The starting design is a 123-residue nanobody set against a DUF6193 family natural product biosynthesis protein from an unclassified Streptomyces, or possibly one domain of it. Every structure and binding effect described here comes from computation, not experiment.

Target sequence: MNVNEETRAAVVEAQWIDRRRTWADGLERLGPKVWRLGTIAVLEAAHAHPLLRQLYPYTSHCHVHFSSTTRFPYEVAVPFVIPLPDGRFRVVRRDPFGEVGEVATAGEAVDLVAAHAPPSLRLATTGLPMDA

Starting nanobody: QVQLQESGGGLVQAGGSLRLSCAASERLDDIDDIGWFRQAPGREREFLAQIELELGDTYYAESVKDRTTISRDNAKNTVYLEMNNLNADDTGIYFCAAKNFRKGRGYGEYAYWGQGTQVTVSS

The predicted pose of the binder on its target:
């Protein structure tokens, strides 16, 4: 691992910590809602996932996205997750745009995201395709 | 269906500032995100800033982040864009747009757009 890869990995890990902290603080400040709890569950499950933790997480409303880049403009090549008011999770692909499915748990949602990773997915931690 | 109305455009002198308003037809608590974009003549539409309306987090395009602020007033159902130190390259039509996946089952994109407000920066 060269110095640039170590720096990128640190930036990515810091982002996971920031997103989880931000949402925990937001839950404390605003109170629990099913979808806020859902976003926290997705961030926790994805941070524990060996592939997804190598991507750069960002949130748009309660939706969790996973970027191959560590700064704007973001590159999103895997589906994103929408926590639903009923406690389920919708997984949505950006290209081609469409729903991949709805599942009952954050773990299932994260597994479904990872299952739709393209072979050429660039990792945020290295800036390289995952097969490199 | 979210309806958006921009206001606050017009002629601004170089070095000046703009403050644009985006009035929403619904409560901001019922909208996922609001973003600001602009389009100069002959150029593609450019992302400027986004506020996500659950926690109030803000995101900025790198090219404008040091002179741009997005903010909200929930009581007025309005989101604001402020930009300082304007120059001729800032001339264009400014749009606000909203994401609201909860209402339309929309997927990953700004689905609702205002009509735009012209900003012209005189040199």
């Amino acid at each position: 691992m060269n110095v640039n890869e170590e720096t990128r990995a640190a930036v990515v890990e810091a982002q996971w910590i920031d997103r989880r902290r931000t949402w925990a603080d937001g839950l404390e400040r605003l109170g629990p809602k099913v979808w806020r709890l859902g976003t926290i569950a997705v961030l926790e499950a994805a941070h524990a996932h060996p592939l997804l933790r190598q991507l750069y997480p960002y949130t748009s409303h309660c939706h969790v996205h996973f970027s191959s880049t560590t700064r704007f403009p973001y590159e999103v090549a895997v589906p994103f997750v929408i926590p639903l008011p009923d406690g389920r999770f919708r997984v949505v692909r950006r290209d081609p745009f469409g729903e991949v499915g709805e599942v009952a748990t954050a773990g299932e949602a994260v597994d479904l995201v990872a299952a739709h990773a393209p072979p050429s997915l660039r990792l945020a931690t290295t800036g390289l395709p995952m097969d490199a | 269906q979210v309806q958006l109305q921009e206001s606050g455009g017009g002629l601004v002198q170089a070095g000046g500032s703009l403050r644009l308003s985006c009035a929403a037809s619904e409560r901001l608590d019922d909208i996922d995100d609001i973003g600001w974009f602009r389009q100069a003549p002959g150029r593609e539409r450019e992302f400027l800033a986004q506020i996500e309306l659950e926690l109030g987090d803000t995101y900025y395009a790198e090219s404008v982040k040091d002179r741009t602020t997005i903010s909200r007033d929930n009581a007025k159902n309005t989101v604001y864009l402020e930009m300082n130190n304007l120059n001729a390259d800032d001339t264009g039509i400014y749009f606000c747009a909203a994401k609201n996946f909860r209402k339309g089952r929309g997927y990953g994109e700004y689905a609702y757009w205002g009509q735009g407000t012209q900003v012209t920066v005189s040199s």

Residues are numbered sequentially along each chain, not by an antibody scheme. The nanobody's CDR1 meets the target at Ser60 and His61, with its Asp33 hydrogen bonded to the serine. CDR2 reaches a helical patch, where Glu54 and Asp57 form salt bridges with the target's Arg36 and Arg19. In CDR3, Phe101 and Tyr107 lie against largely hydrophobic surface, while framework Phe47 rests on the target's Phe72. This design is the first baseline, the best so far, against which a step is judged.

## Step 1: Gly108Pro

The CDR3 replacement Gly108Pro leaves predicted binding about the same. Glycine has no steady contact, whereas proline nestles against the target's Phe80, Arg94 and Phe97, and the binder's Lys103 gains a backbone hydrogen bond to Arg90. Losses may offset this, as Leu55 leaves the target's Gly26 and Tyr107 leaves its Val92. The baseline is unchanged.

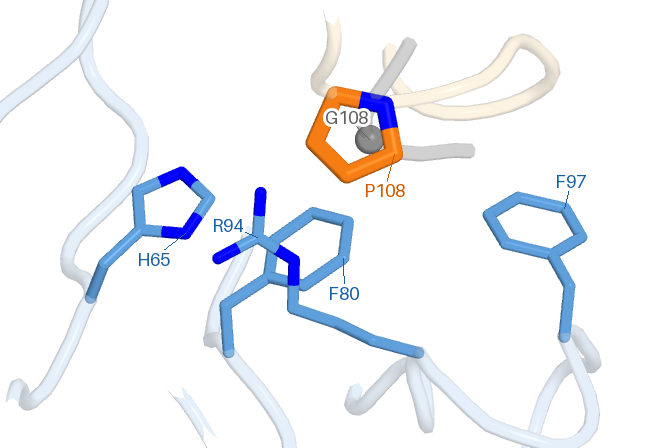
Gly108Pro, with the old residue in gray, the new in orange, and the target's His65, Phe80, Arg94 and Phe97 in blue. These views use one predicted model apiece and draw its polar contacts as dashes; the text counts only contacts that most of the models share.

## Step 2: Glu54Trp and Leu55Ile

Together in CDR2, Glu54Trp and Leu55Ile are predicted to weaken binding greatly. In the baseline, Glu54 pairs with the target's Arg36, hydrogen bonds to Trp35 and lies against Trp23, His61 and Cys62. Leu55 covers the target's Thr22, Trp23 and Gly26. The variant cannot be placed reliably. Trading a carboxylate for a bulky neutral ring is a plausible cause, though isoleucine's different branching could contribute. Neither is kept.

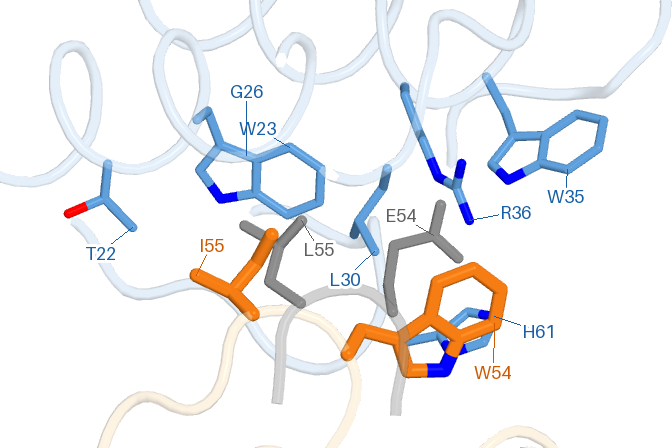
Glu54Trp and Leu55Ile among target residues including Trp23, Trp35, Arg36 and His61.

## Step 3: Phe101Val

With Phe101Val in CDR3, the modelled interaction gets weaker. Phenylalanine spans the target's His63, Phe80 and Ile82. Valine is also hydrophobic, but probably too short to cover that surface. With no trustworthy pose for the variant, this remains an inference. Phe101 stays.

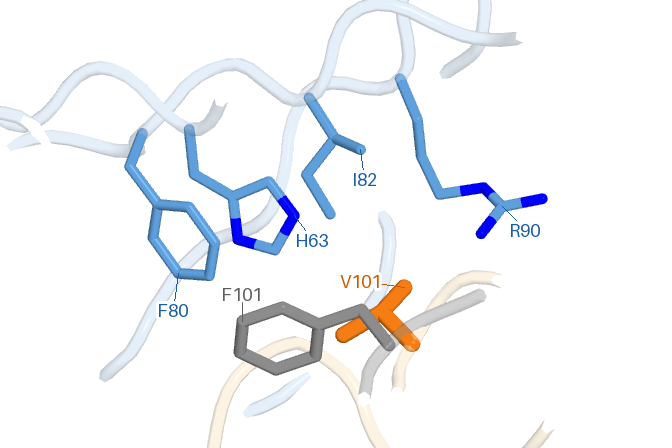
Phe101Val beside the target's His63, Phe80, Ile82 and Arg90.

## Step 4: Tyr107Gln

Tyr107Gln, also in CDR3, is expected to enhance affinity. Tyrosine leans on the target's Val92 and Phe97, while glutamine finds no lasting partner, so the benefit seems indirect. The binder's Phe101 shifts from the target's His63 toward His65 and Arg94, and framework Phe37 reaches the target's Phe72, although Tyr59 loses a hydrogen bond to the target's Thr59 backbone. Removing the ring may let the nanobody settle better. This becomes the baseline.

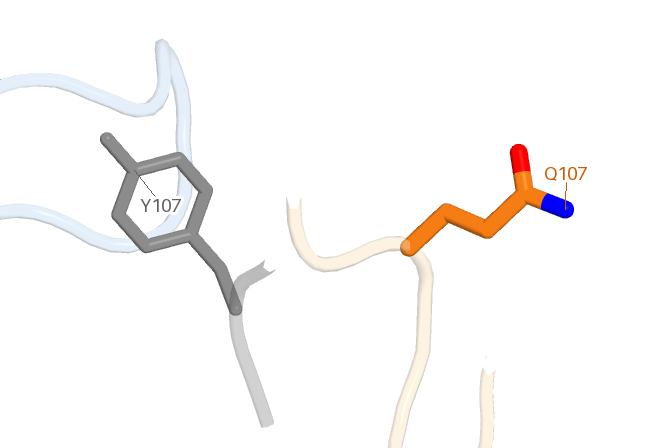
Tyr107Gln, with the old binder laid onto the new pose and no target residue near enough to draw.

## Step 5: Asp33Thr

Asp33Thr in CDR1 is predicted to weaken binding sharply. Aspartate fits against the target's Ser60 and hydrogen bonds to it. Threonine holds no steady contact, and the nanobody adopts a different pose. The small carboxylate may help register the whole interface, a job that a neutral, branched side chain apparently cannot take over. Asp33 is retained.

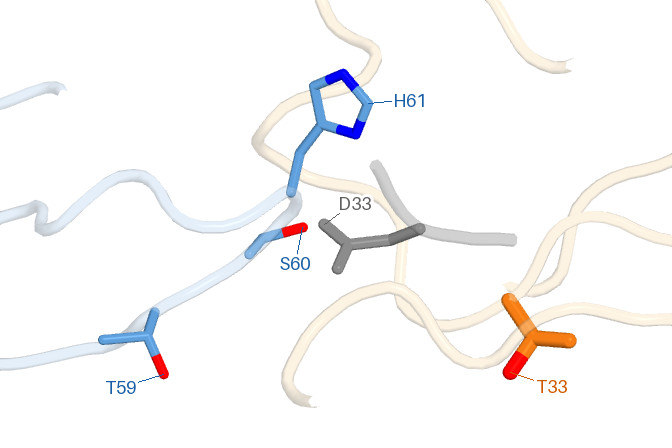
Asp33Thr next to the target's Thr59, Ser60 and His61.

## Step 6: Lys99Ile and Gly106Ser

The CDR3 pair Lys99Ile and Gly106Ser is expected to reduce affinity. Lysine grazes the target's Tyr58 and Ser60, and isoleucine only Ser60. Serine loses glycine's faint contact with the target's Phe97. Elsewhere, the binder's Tyr59 gains a hydrogen bond to Arg19, but Phe37 and Tyr110 leave the target's Phe72, and Glu109 no longer rests against its Tyr58. Those aromatic contacts may matter more, though the step cannot say which replacement disturbs them. Both are dropped.

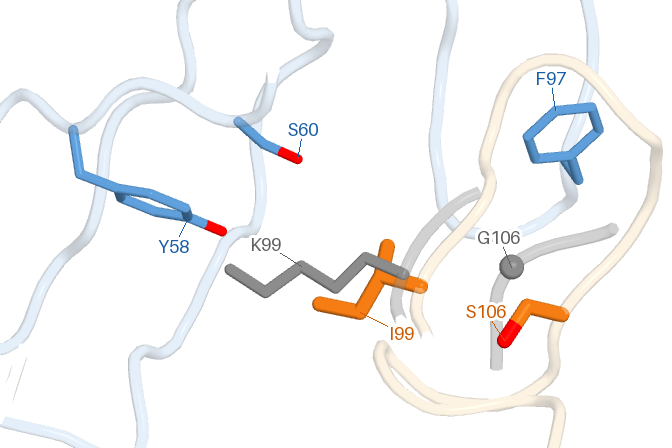
Lys99Ile and Gly106Ser with the target's Tyr58, Ser60 and Phe97.

## Step 7: Leu53Met and Gly108His

Combining Leu53Met in CDR2 with Gly108His in CDR3 makes the modelled interaction stronger. Neither leucine nor methionine has a steady target contact. Histidine merely brushes the target's Arg94, and the backbone hydrogen bond that Gly108 made to this arginine passes to the binder's Gly106. These contacts do not explain the gain, and neither replacement can be credited alone. Both enter the baseline.

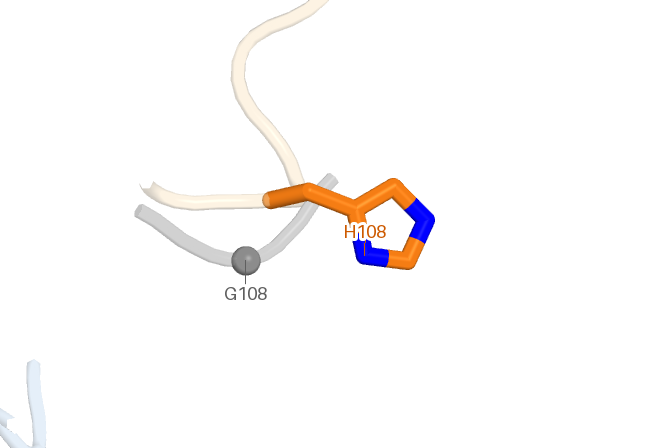
Gly108His, with no target residue close enough to be shown.

## Step 8: Tyr59Trp and Phe101Tyr

Predicted binding weakens with Tyr59Trp in CDR2 and Phe101Tyr in CDR3. Tyr59 skims the target's Arg71, Phe72 and Tyr74, and tryptophan only the last. Tyr101 stays against the target's His65 and Phe80 and hydrogen bonds to Arg94, but gives up close packing with Ser60 and Arg94. The binder's Arg102 also loses His63, and its Glu109 loses Tyr58. Either larger side chain could be unsettling CDR3. The baseline stands.

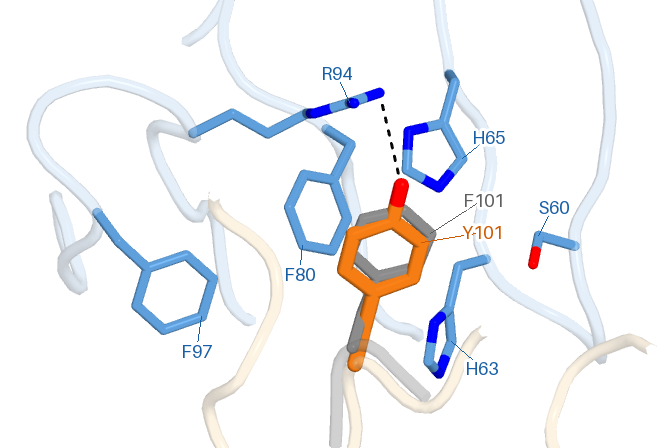
Phe101Tyr amid target residues including Ser60, His65, Phe80 and Arg94.

## Step 9: Asp33Glu

A large drop in affinity is expected from Asp33Glu in CDR1. Glutamate keeps the charge and the hydrogen bond to the target's Ser60, but loses the snug fit. The binder's Glu52 also leaves Ser60, Phe37 leaves the target's Phe72, and Phe101 slips from His65 back to His63. Taken with the threonine result, this suggests the position needs aspartate's length as well as its chemistry. Asp33 stays.

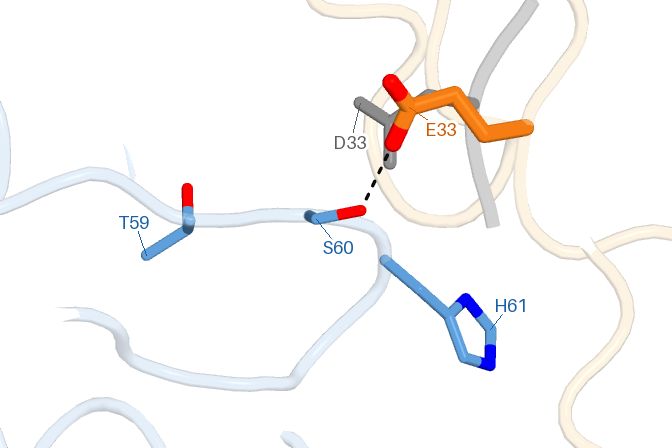
Asp33Glu alongside the target's Thr59, Ser60 and His61.

## Step 10: Asp32Tyr

Next door in CDR1, Asp32Tyr is predicted to weaken binding. Aspartate contacts the target's His61, and tyrosine extends to His63 too. However, the binder's Phe101 loses its hold on His65, Phe80 and Arg94, with His108 moving against the latter two. The added ring seems to win a local contact by dislodging a more useful one. It is not carried forward.

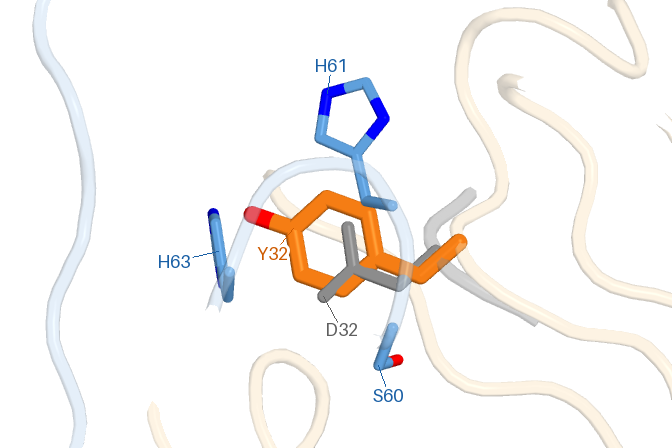
Asp32Tyr near the target's Ser60, His61 and His63.

## Step 11: Gly106Ser

On its own, Gly106Ser in CDR3 is predicted to strengthen binding. Serine only grazes the target's Phe97, but the binder's Arg105 now lies against that ring, and Gln107 takes over glycine's backbone hydrogen bond to the target's Arg94. Being less flexible, serine may favor a better loop shape. Its different showing in step 6 could reflect either Lys99Ile or the earlier baseline. Ser106 joins the baseline.

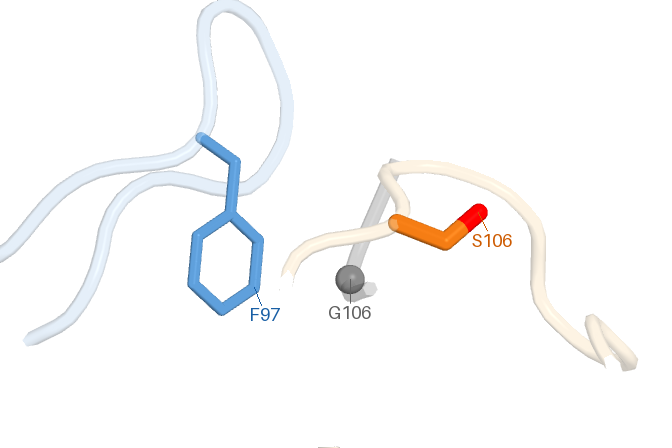
Gly106Ser and the target's Phe97.

## Step 12: Arg105His

The modelled interaction gets weaker with Arg105His in CDR3. Arginine lies along the target's Phe97, while histidine hardly reaches it. A long side chain ending in a flat, positive group suits an aromatic face, and the shorter, mostly neutral histidine probably cannot match that. Arg105 remains.

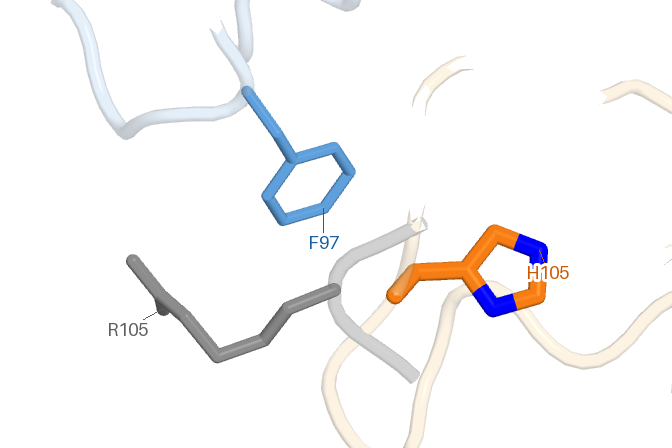
Arg105His by the target's Phe97.

## Step 13: Gly104Ser and Glu109Asp

Making Gly104Ser and Glu109Asp together in CDR3 has little effect on expected affinity. Serine, like glycine, just brushes the target's Phe97. Aspartate preserves glutamate's salt bridge with the target's Arg94, along with its hydrogen bond and packing at Tyr58. The binder's Arg105 gains a hydrogen bond to the Phe97 backbone, perhaps balancing Arg102's loss of its His61 hydrogen bond and His63 contact. Neither replacement is adopted.

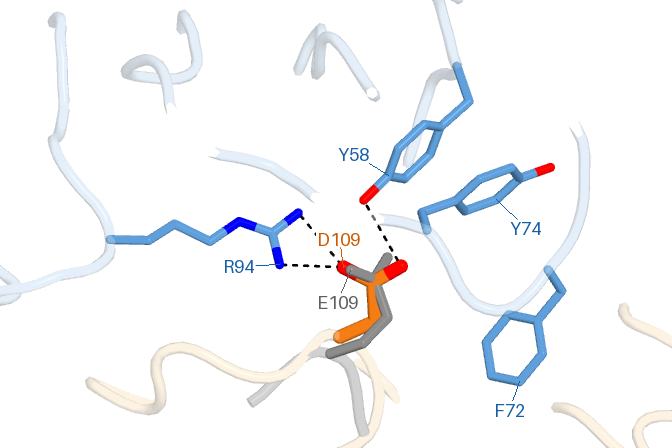
Glu109Asp with the target's Tyr58, Phe72, Tyr74 and Arg94.

## Step 14: Glu109Asp

Glu109Asp alone is expected to reduce affinity. The salt bridge with the target's Arg94 survives, but the hold on Tyr58 goes, and the binder's Glu54 loses contact with Cys62. Glutamate's extra carbon probably makes it easier to reach both partners. Aspartate manages that alongside Ser104 in step 13, so its reach appears to depend on the surrounding loop. Glu109 is kept.

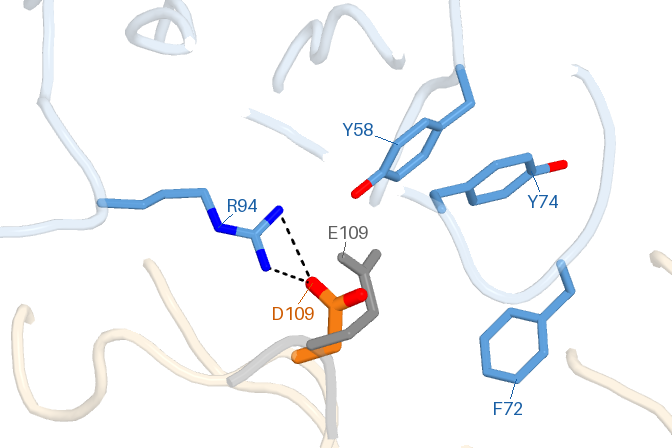
Glu109Asp as a single replacement, near the target's Tyr58, Phe72, Tyr74 and Arg94.

## Step 15: Tyr110Glu

Tyr110Glu in CDR3 makes the modelled interaction far weaker. Tyrosine rests against the target's Phe72, whereas glutamate, a poor partner for a hydrophobic ring, finds no steady contact. The binder's Asp33, Glu54 and Arg102 also lose packing with Ser60, Cys62 and His63 respectively. New hydrogen bonds from its Tyr59 to the target's Arg19 and Thr59 evidently do not compensate. Tyr110 stays.

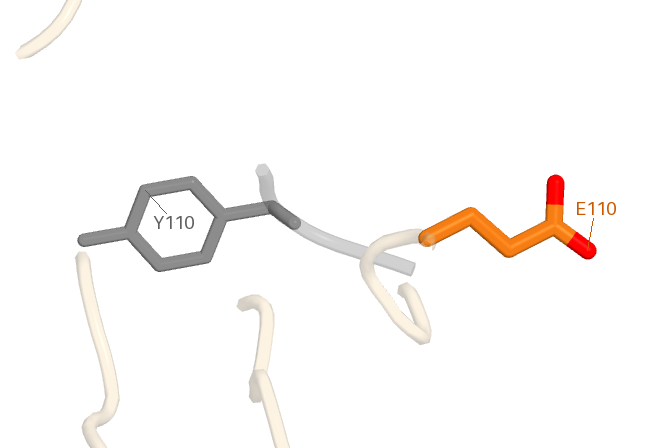
Tyr110Glu, with the old binder overlaid on the new pose and no target residue within drawing range.

## Step 16: Glu54His and Arg105Val

Glu54His in CDR2, paired with Arg105Val in CDR3, is predicted to weaken binding severely. Glu54 has a salt bridge with the target's Arg36 and hydrogen bonds to Trp35 and His61, while Arg105 covers the target's Phe97. No dependable pose emerges for the variant. As in step 2, the carboxylate at 54 is gone, which makes it a suspect, but valine's short reach may share the blame. Both are discarded.

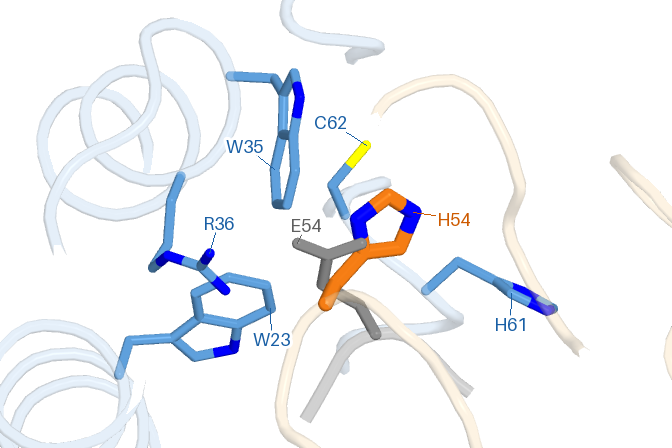
Glu54His among the target's Trp23, Trp35, Arg36, His61 and Cys62.

## Step 17: Gly104Ser

By itself, Gly104Ser in CDR3 leaves the modelled interaction essentially unchanged. Both residues make only glancing contact with the target's Phe97, so the added hydroxyl seems to have little to do. The baseline keeps Gly104.

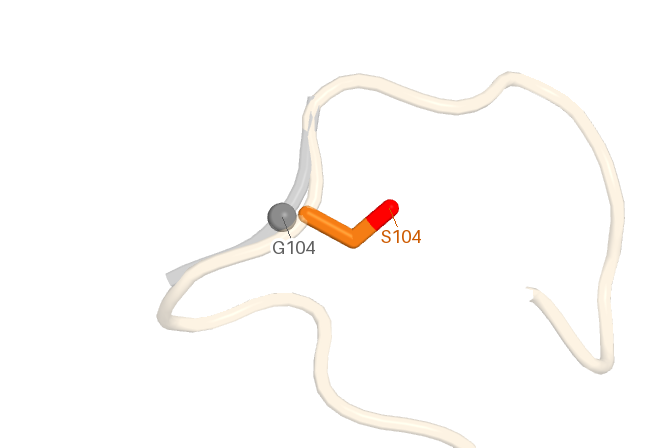
Gly104Ser, with no target residue near enough to appear.

## What the target wants

The best design is the baseline from step 11, carrying Leu53Met, Gly106Ser, Tyr107Gln and Gly108His. It is predicted to bind far more strongly than the start, with a confidently modelled interface.

Final nanobody: QVQLQESGGGLVQAGGSLRLSCAASERLDDIDDIGWFRQAPGREREFLAQIEMELGDTYYAESVKDRTTISRDNAKNTVYLEMNNLNADDTGIYFCAAKNFRKGRSQHEYAYWGQGTQVTVSS

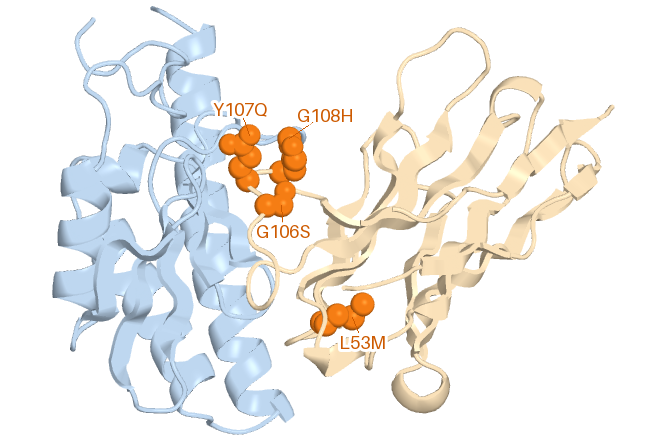
The final complex, with the target in pale blue, the binder in pale orange, and side chains that differ from the start as orange spheres.

The predictions favor acidic side chains of the right length: aspartate at binder position 33 for the target's Ser60, and glutamate at 109 for its Tyr58 and Arg94. Glu54, facing the target's Arg36, Trp35 and His61, also looks central, though it is only ever replaced in pairs. The binder's Leu55 and Asp57 complete the contact with the helices.

On the target's aromatic surfaces, the predictions favor phenylalanine at 101 for His65 and Phe80, tyrosine at 110 beside framework Phe37 and Phe47 for Phe72, and arginine at 105 for Phe97. Ser106 and Gln107 seem to help mainly by letting their neighbors settle, with Gln107 finally forming a backbone hydrogen bond to the target's Arg94 and touching its Asp95.

The models argue against changing Asp33, shrinking Phe101 or Arg105, putting an acid at 110, or adding a ring at 32. A new contact is worth little here if it displaces those that already carry the interface.